# Tuning a minibinder against a Sulfolobaceae nucleotidyl transferase domain protein

The starting design is a helical minibinder of 66 residues that rests its fourth helix and the preceding loop against a largely helical patch of its target. That target is a polymerase nucleotidyl transferase domain-containing protein from Sulfolobaceae, possibly just one domain of it. All structures and outcomes here are computed predictions, untested by experiment.

Target sequence: MEPLKRINFLRNWREAFAKLDLGRFEEVYVFGSVVTGKITGGSDIDVIVVVKRGEDRNKALIDFIDEVESKLGEEASYLFDVKVIYEDEKELPPYRSFLRNAVRVR

Starting binder sequence: MTLKEMREEMAKAKDEEEFMEKFEERLKDPAKREEAEKLLEELARFMTQEEFPIYLRIRFAYRRAQ

In silico complex, binder last:
Amino acid sequence: MEPLKRINFLRNWREAFAKLDLGRFEEVYVFGSVVTGKITGGSDIDVIVVVKRGEDRNKALIDFIDEVESKLGEEASYLFDVKVIYEDEKELPPYRSFLRNAVRVR
Amino acid sequence: MTLKEMREEMAKAKDEEEFMEKFEERLKDPAKREEAEKLLEELARFMTQEEFPIYLRIRFAYRRAQ
């Protein structure tokens, strides 16, 4: 993806998320440079996906990226840096720190 | 290649780019594309979350080789 196109996509990350059907996940959060506004050419969209204890985390990761590909295209999918955690892991480092100022999108 | 072999090759490679360059060259061979499909199935089940970025790169490379 062209650098200026990448930066514009990252600046408009909220519009991108508005297109996604995230209902299969318990919660979804965005954090990092796109939230603080300190976006560079190397920035990603940092995402925490929260699922119920017992759920297959690899399946959740793949489901999230499949939704991104379906709604935003294949090129967009590699711009997302996704971590899947269980509900009880929200209180553990580093997730507790990331979530302190995160934007909840699901 | 198997998931174990992938991990060994990544450990030997100078960086992810060197690994992917070699991996993409393998995909010119139909038999190796079939192996890559099986690797993607293993990754989907057994990868660590740290391995997700390389899973995506392999997945894209595989699709483009089709």

At one end of the interface, the backbones of binder R45 and M47 hydrogen-bond to target N58, and binder Q49 reaches target V84. In the middle, binder F52, Y55 and L56 cover target L61, I62 and I65. At the other end, binder R59, F60 and R63 meet target D66, E69, E74 and Y78.

Each trial mutates the best binder so far, called the parent sequence.

## The ends of helix 4 and the helices behind it

Is the binder predicted to be worse after Q49W+L56N, which replaces a glutamine hydrogen-bonded to the backbone of target V84 and a leucine touching target I65?

Yes, it is predicted to bind far worse. Binder W49 meets target L61, and N56 hydrogen-bonds to target S77, but the bond to target V84 and the salt bridges to target E69 disappear. These losses probably outweigh the gains, though neither mutation can be blamed alone.

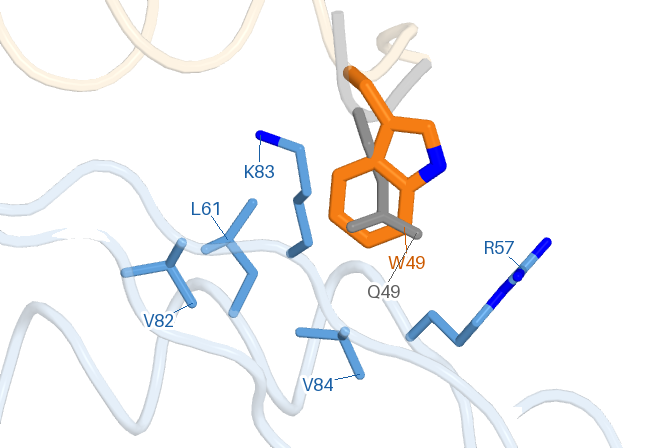
Q49W beside target R57, L61, V82, K83 and V84, with the old side chain gray, the new one orange and target residues blue. Only one of the repeated predictions is pictured each time, with dashes for its possible hydrogen bonds; the text goes by what most predictions agree on, which may be fewer bonds.

What happens to affinity when R63I replaces the arginine that forms salt bridges with target E69 and E74?

Predicted affinity falls sharply, and the binder cannot be placed reliably on the target. Isoleucine presumably lacks both the charge and the reach to engage these glutamates.

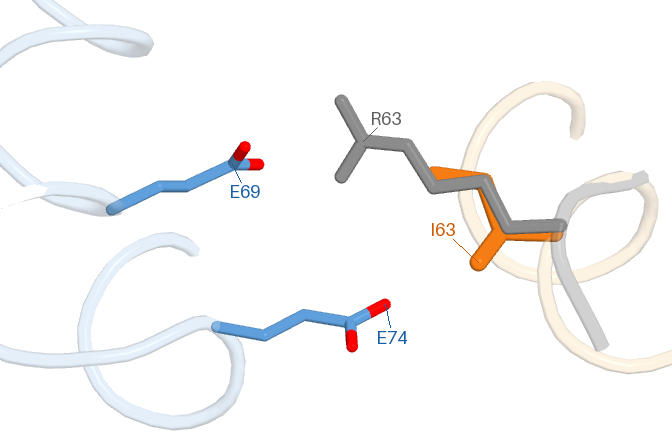
R63I with target E69 and E74.

Which way does K4E+L43M shift affinity, given that binder K4 has no lasting target contact and L43 only grazes target N58?

Upward: affinity is predicted to rise, and this becomes the parent sequence. Binder E4 and M43 touch the target no more than their predecessors, so the contacts do not explain the gain.

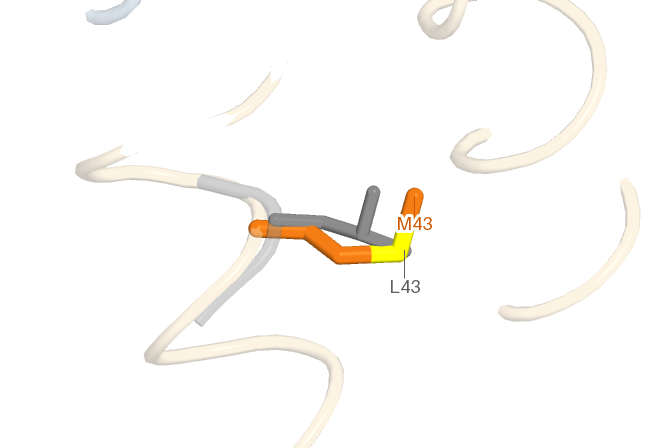
L43M, with no target residue near enough to be drawn.

Is the R63K variant, with lysine replacing the arginine paired with target E69 and E74, predicted to bind more strongly?

No, it is expected to bind much more weakly. Lysine keeps the salt bridge to target E69 but loses E74. Charge alone seems insufficient, perhaps because it takes arginine's broad guanidinium group to span both carboxylates.

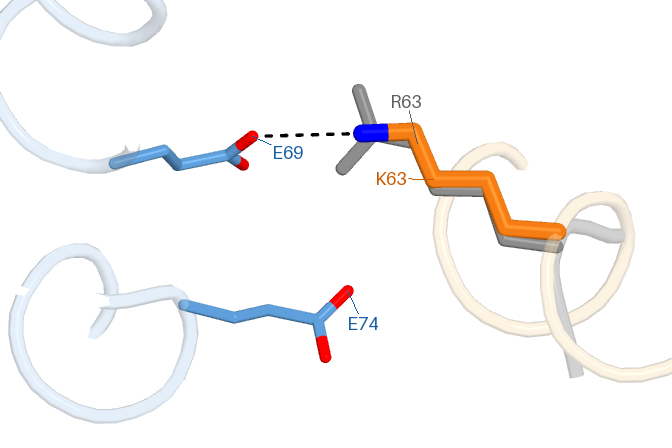
R63K with target E69 and E74.

## The loop region and binder position 60

If F60R replaces the ring lying against target E74 and Y78, does binding go down?

No, predicted binding goes up, and F60R joins the parent sequence. Arginine keeps both neighbors, while binder Q49 gains contact with target L61 and binder F52 with target I62. A positive, polar side chain may suit this acidic area better, although it forms no salt bridge.

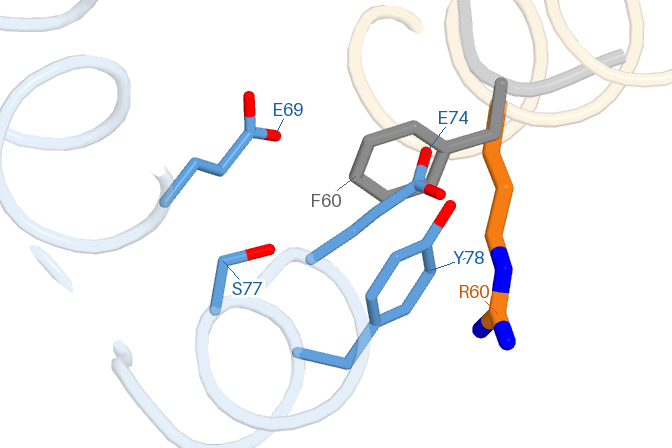
F60R among target E69, E74, S77 and Y78.

Does M47H+Q49Y improve the fit where binder M47 lies against target N58 and I62, and binder Q49 touches target L61 and bonds to the backbone of V84?

No, modelled binding worsens greatly, and no dependable bound arrangement emerges. Rings may fit poorly where flexible side chains sat, but the two effects cannot be separated.

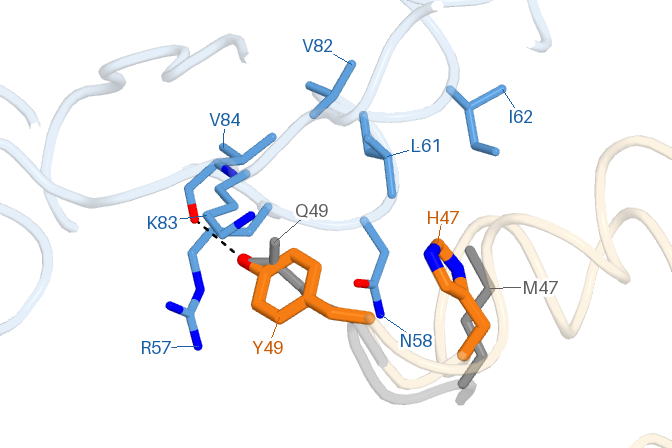
M47H+Q49Y near target N58, L61, I62 and V84.

Does F46Y+R60H make a worse binder than the parent sequence, in which F46 brushes target N58 and R60 rests against target E74 and Y78?

No, it is predicted to bind better, and both mutations are carried forward. Binder H60 keeps the arginine's contacts and adds hydrogen bonds to target E69 and Y78, while binder Y46 stays peripheral. Binder L56 moves from target I65 to S77, binder R57 meets target Y78, and the contacts gained with F60R lapse. Histidine's hydrogen bonds are a plausible cause, though this trial does not isolate them.

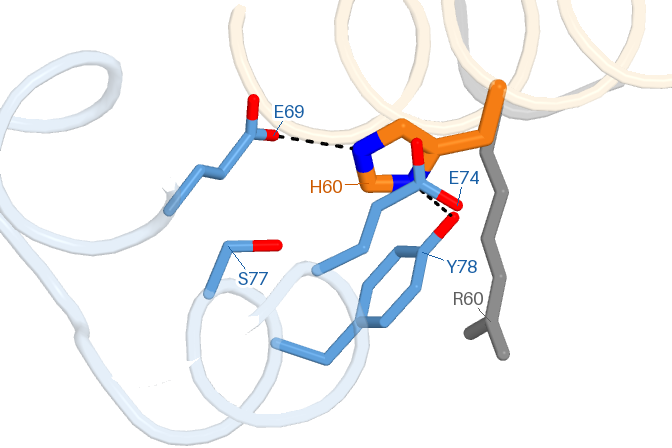
R60H among target E69, E74, S77 and Y78.

What happens to affinity with M47Q+H60W, which replaces the methionine against target N58 and I62 and the histidine bonded to target E69 and Y78?

Computed affinity falls steeply. Binder Q47 retains only the backbone bond to target N58, and W60 touches target E74 and E75 without histidine's hydrogen bonds. Binder L56 also slips back to target I65. Either mutation could be responsible.

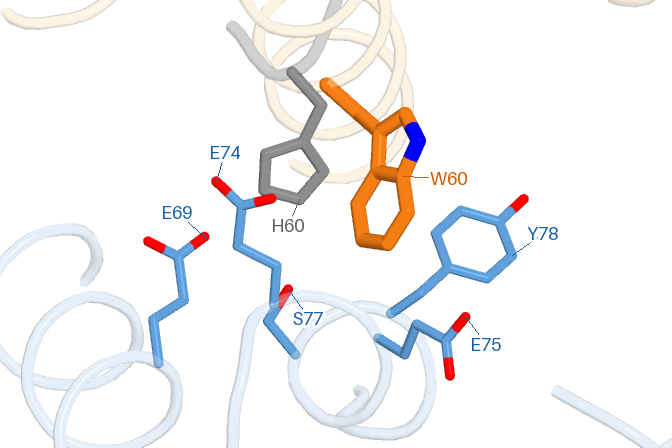
H60W among target E69, E74, E75, S77 and Y78.

In which direction does F23L+Y46F move affinity, when binder F23 makes no consistent target contact and Y46 only skims target N58?

Neither: predicted affinity is about unchanged, and the parent sequence stays. Both replacements remain just as uninvolved. This suggests that the earlier gain owes more to histidine than to the tyrosine's hydroxyl.

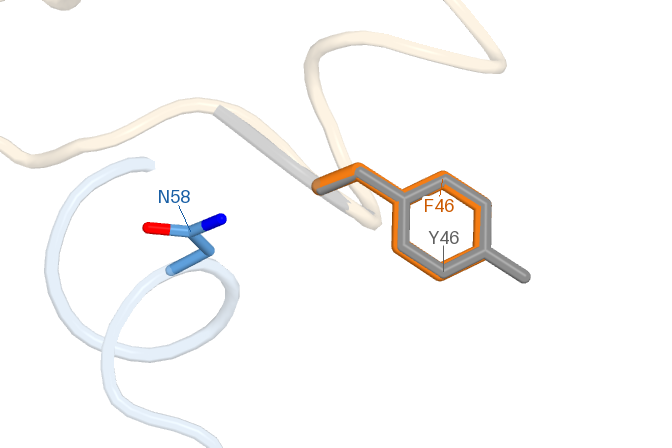
Y46F beside target N58.

Is R45N+H60F predicted to bind more strongly, replacing an arginine that grazes target N58 and the histidine bonded to target E69 and Y78?

No, its predicted binding is far weaker. Binder N45 remains marginal. Binder F60 touches target E69, E74 and Y78 but its ring cannot make histidine's hydrogen bonds, and binder L56 and R57 lose hold of target Y78. That fits a preference for polarity at position 60, although R45N may contribute.

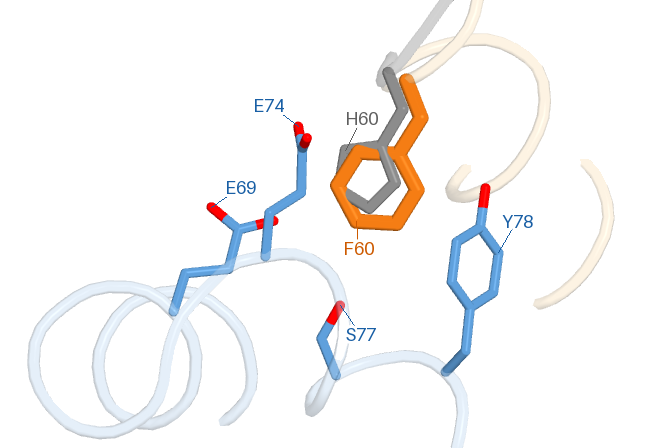
H60F among target E69, E74, S77 and Y78.

Does binding drop with M43I+R59Q, given that binder M43 scarcely reaches target N58 and binder R59 forms salt bridges with target D66 and E69?

Yes, modelled binding drops a long way. Binder I43 is still peripheral, while Q59 merely brushes target E69. The lost charge pairing is the likelier cause, though it is not isolated here.

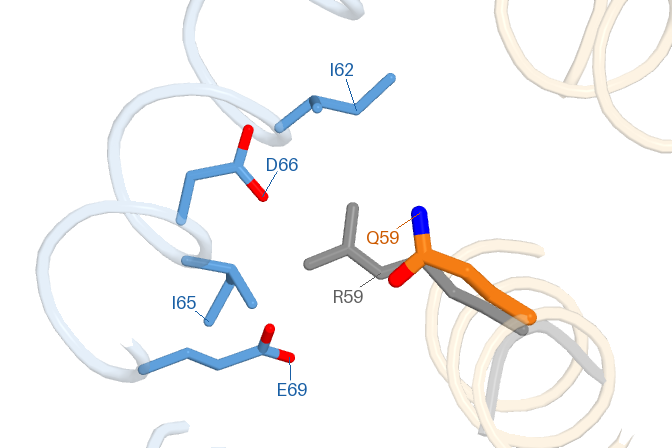
R59Q near target I62, I65, D66 and E69.

Does M47E+H60R improve complementarity over the methionine touching target N58 and I62 and the histidine bonded to target E69 and Y78?

No, predicted binding is far worse, with no trustworthy placement of the binder. Arginine at position 60 is tolerated in an earlier parent sequence, so suspicion leans toward a charged glutamate beside nonpolar target I62. Losing histidine may add to the cost.

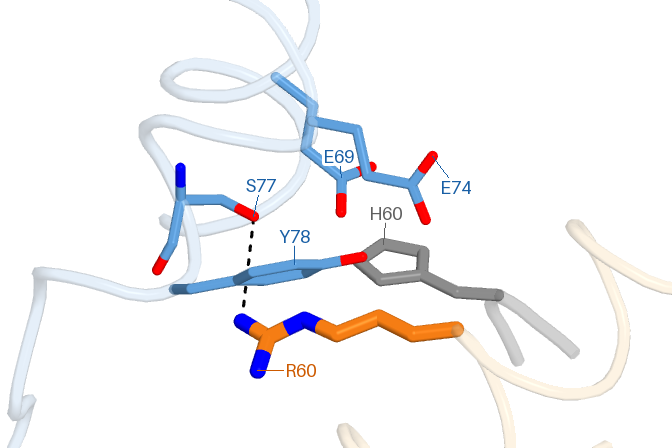
H60R among target E69, E74, S77 and Y78.

Is the binder worse after M47T alone, which shortens the side chain lying against target N58 and I62?

Yes, it is predicted to bind far worse. Threonine preserves the backbone hydrogen bond to target N58 but loses the close fit against both residues. Methionine's long, nonpolar side chain therefore appears to matter in its own right.

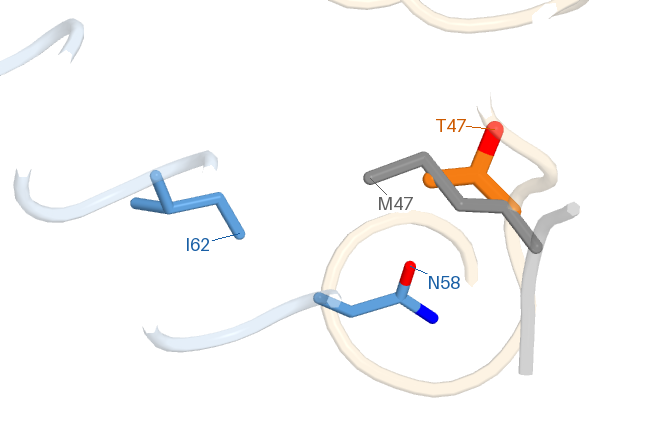
M47T with target N58 and I62.

## Along the face of helix 4

What happens to affinity when L56V trims the leucine touching target S77 and Y78?

Predicted affinity holds about steady, and the parent sequence keeps leucine. Valine contacts target I65 instead, while binder Q49, F52 and H60 add contacts with target L61, I62 and E69, respectively. The gains and losses seem to balance.

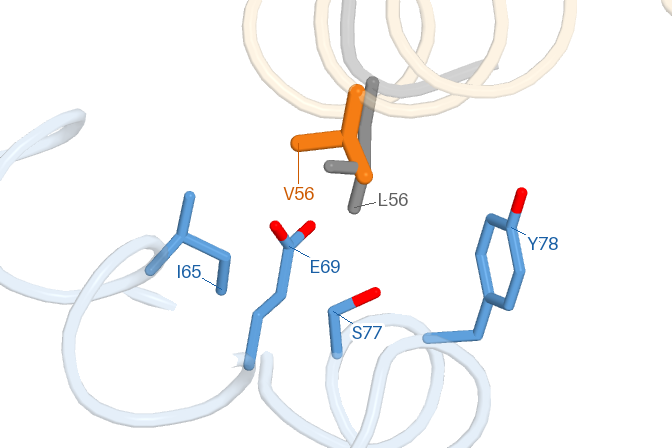
L56V near target I65, E69, S77 and Y78.

Which way does affinity shift when R57V replaces the binder arginine lying along target Y78?

Downward: a large drop is predicted. Valine hardly reaches that tyrosine, which suggests that this position needs length, and possibly positive charge.

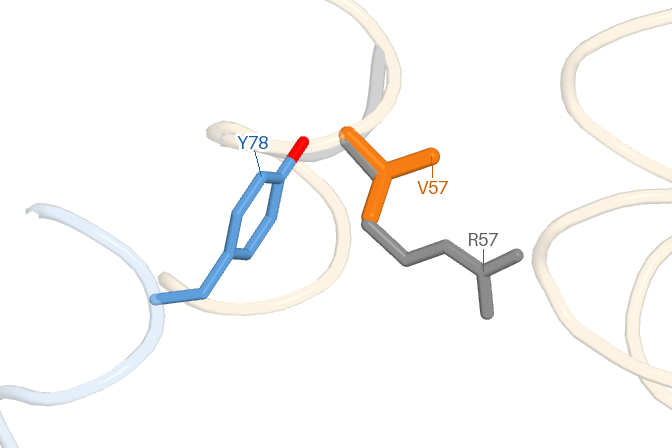
Binder R57V beside target Y78.

Is the R59M variant expected to bind more strongly, with methionine replacing the arginine paired with target D66 and E69?

No, it is expected to bind more weakly. Methionine only grazes target E69, though binder F52 gains contact with target I62. As with glutamine, a neutral side chain apparently cannot make up for the salt bridges.

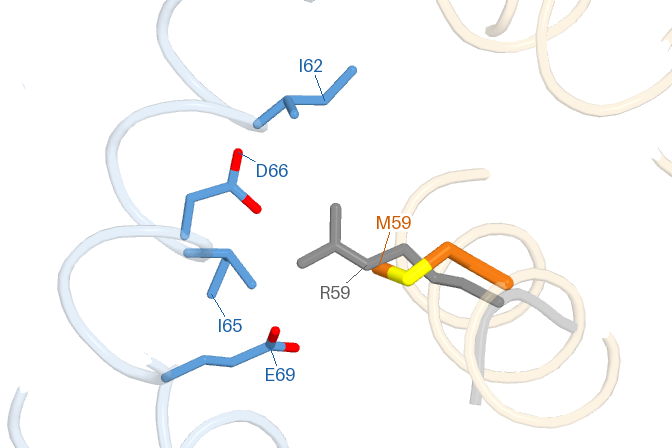
R59M near target I62, I65, D66 and E69.

If Y55F+R57K replaces the tyrosine against target I62 and the arginine against target Y78, does binding go down?

No, computed binding stays about level, and the parent sequence is retained. Both contacts survive. The hydroxyl of binder Y55 seems dispensable, and lysine appears to supply what valine lacks at position 57.

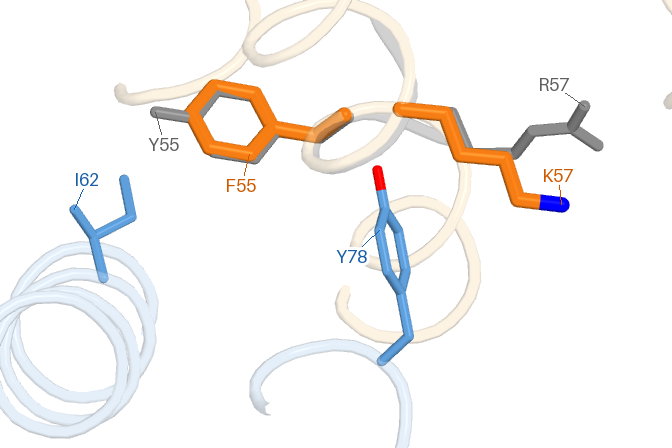
Y55F+R57K with target I62 and Y78.

Does F52N+H60N improve the fit where binder F52 covers target L61 and I65, and binder H60 bonds to target E69 and Y78?

No, predicted binding worsens markedly. Binder N52 keeps only target L61, and N60 touches target Y78 without the hydrogen bonds. Binder M47 also loses target I62, and binder L56 shifts to target I65. Asparagine may be too small at either site, but their shares of the loss are unknown.

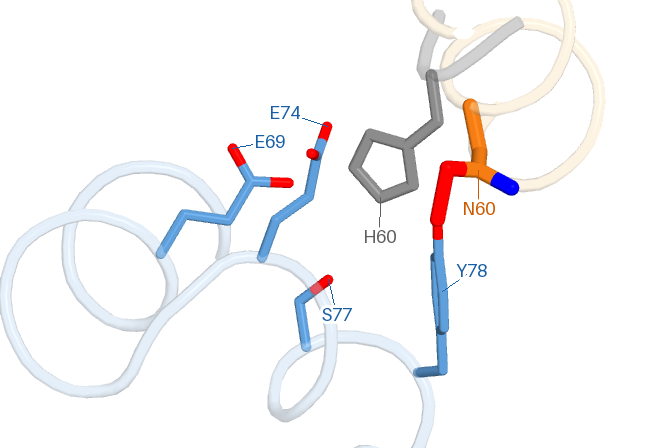
H60N among target E69, E74, S77 and Y78.

## The whole interface

The best design carries K4E+L43M+F46Y+F60H. It is predicted to bind far better than the starting design, and its interface is modelled with confidence.

Final binder sequence: MTLEEMREEMAKAKDEEEFMEKFEERLKDPAKREEAEKLLEEMARYMTQEEFPIYLRIRHAYRRAQ

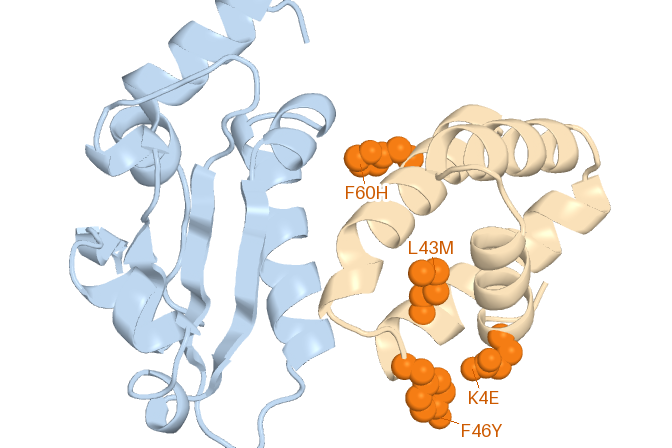
The final complex, with the target pale blue, the binder pale orange and side chains that differ from the start as orange spheres.

The predictions favor a binder that meets the target's acidic residues with arginines: binder R59 for target D66 and E69, and binder R63 for target E69 and E74. At binder position 60 they favor histidine, which hydrogen-bonds to target E69 and Y78. Binder position 57 suits a long, positive side chain, arginine or lysine, against that same tyrosine.

Toward the other end, they favor methionine at binder position 47, against target N58 and I62. Binder Q49 at the backbone of target V84 and binder F52 over target L61 and I65 also look worth keeping, although the evidence comes only from paired mutations. There is more freedom at binder position 55, which accepts tyrosine or phenylalanine, and at 56, which accepts leucine or valine.

The clearest things to avoid in the binder, according to the predictions, are short side chains at 47 or 57, neutral ones at 59 or 63, and even the seemingly mild exchange of arginine for lysine at 63.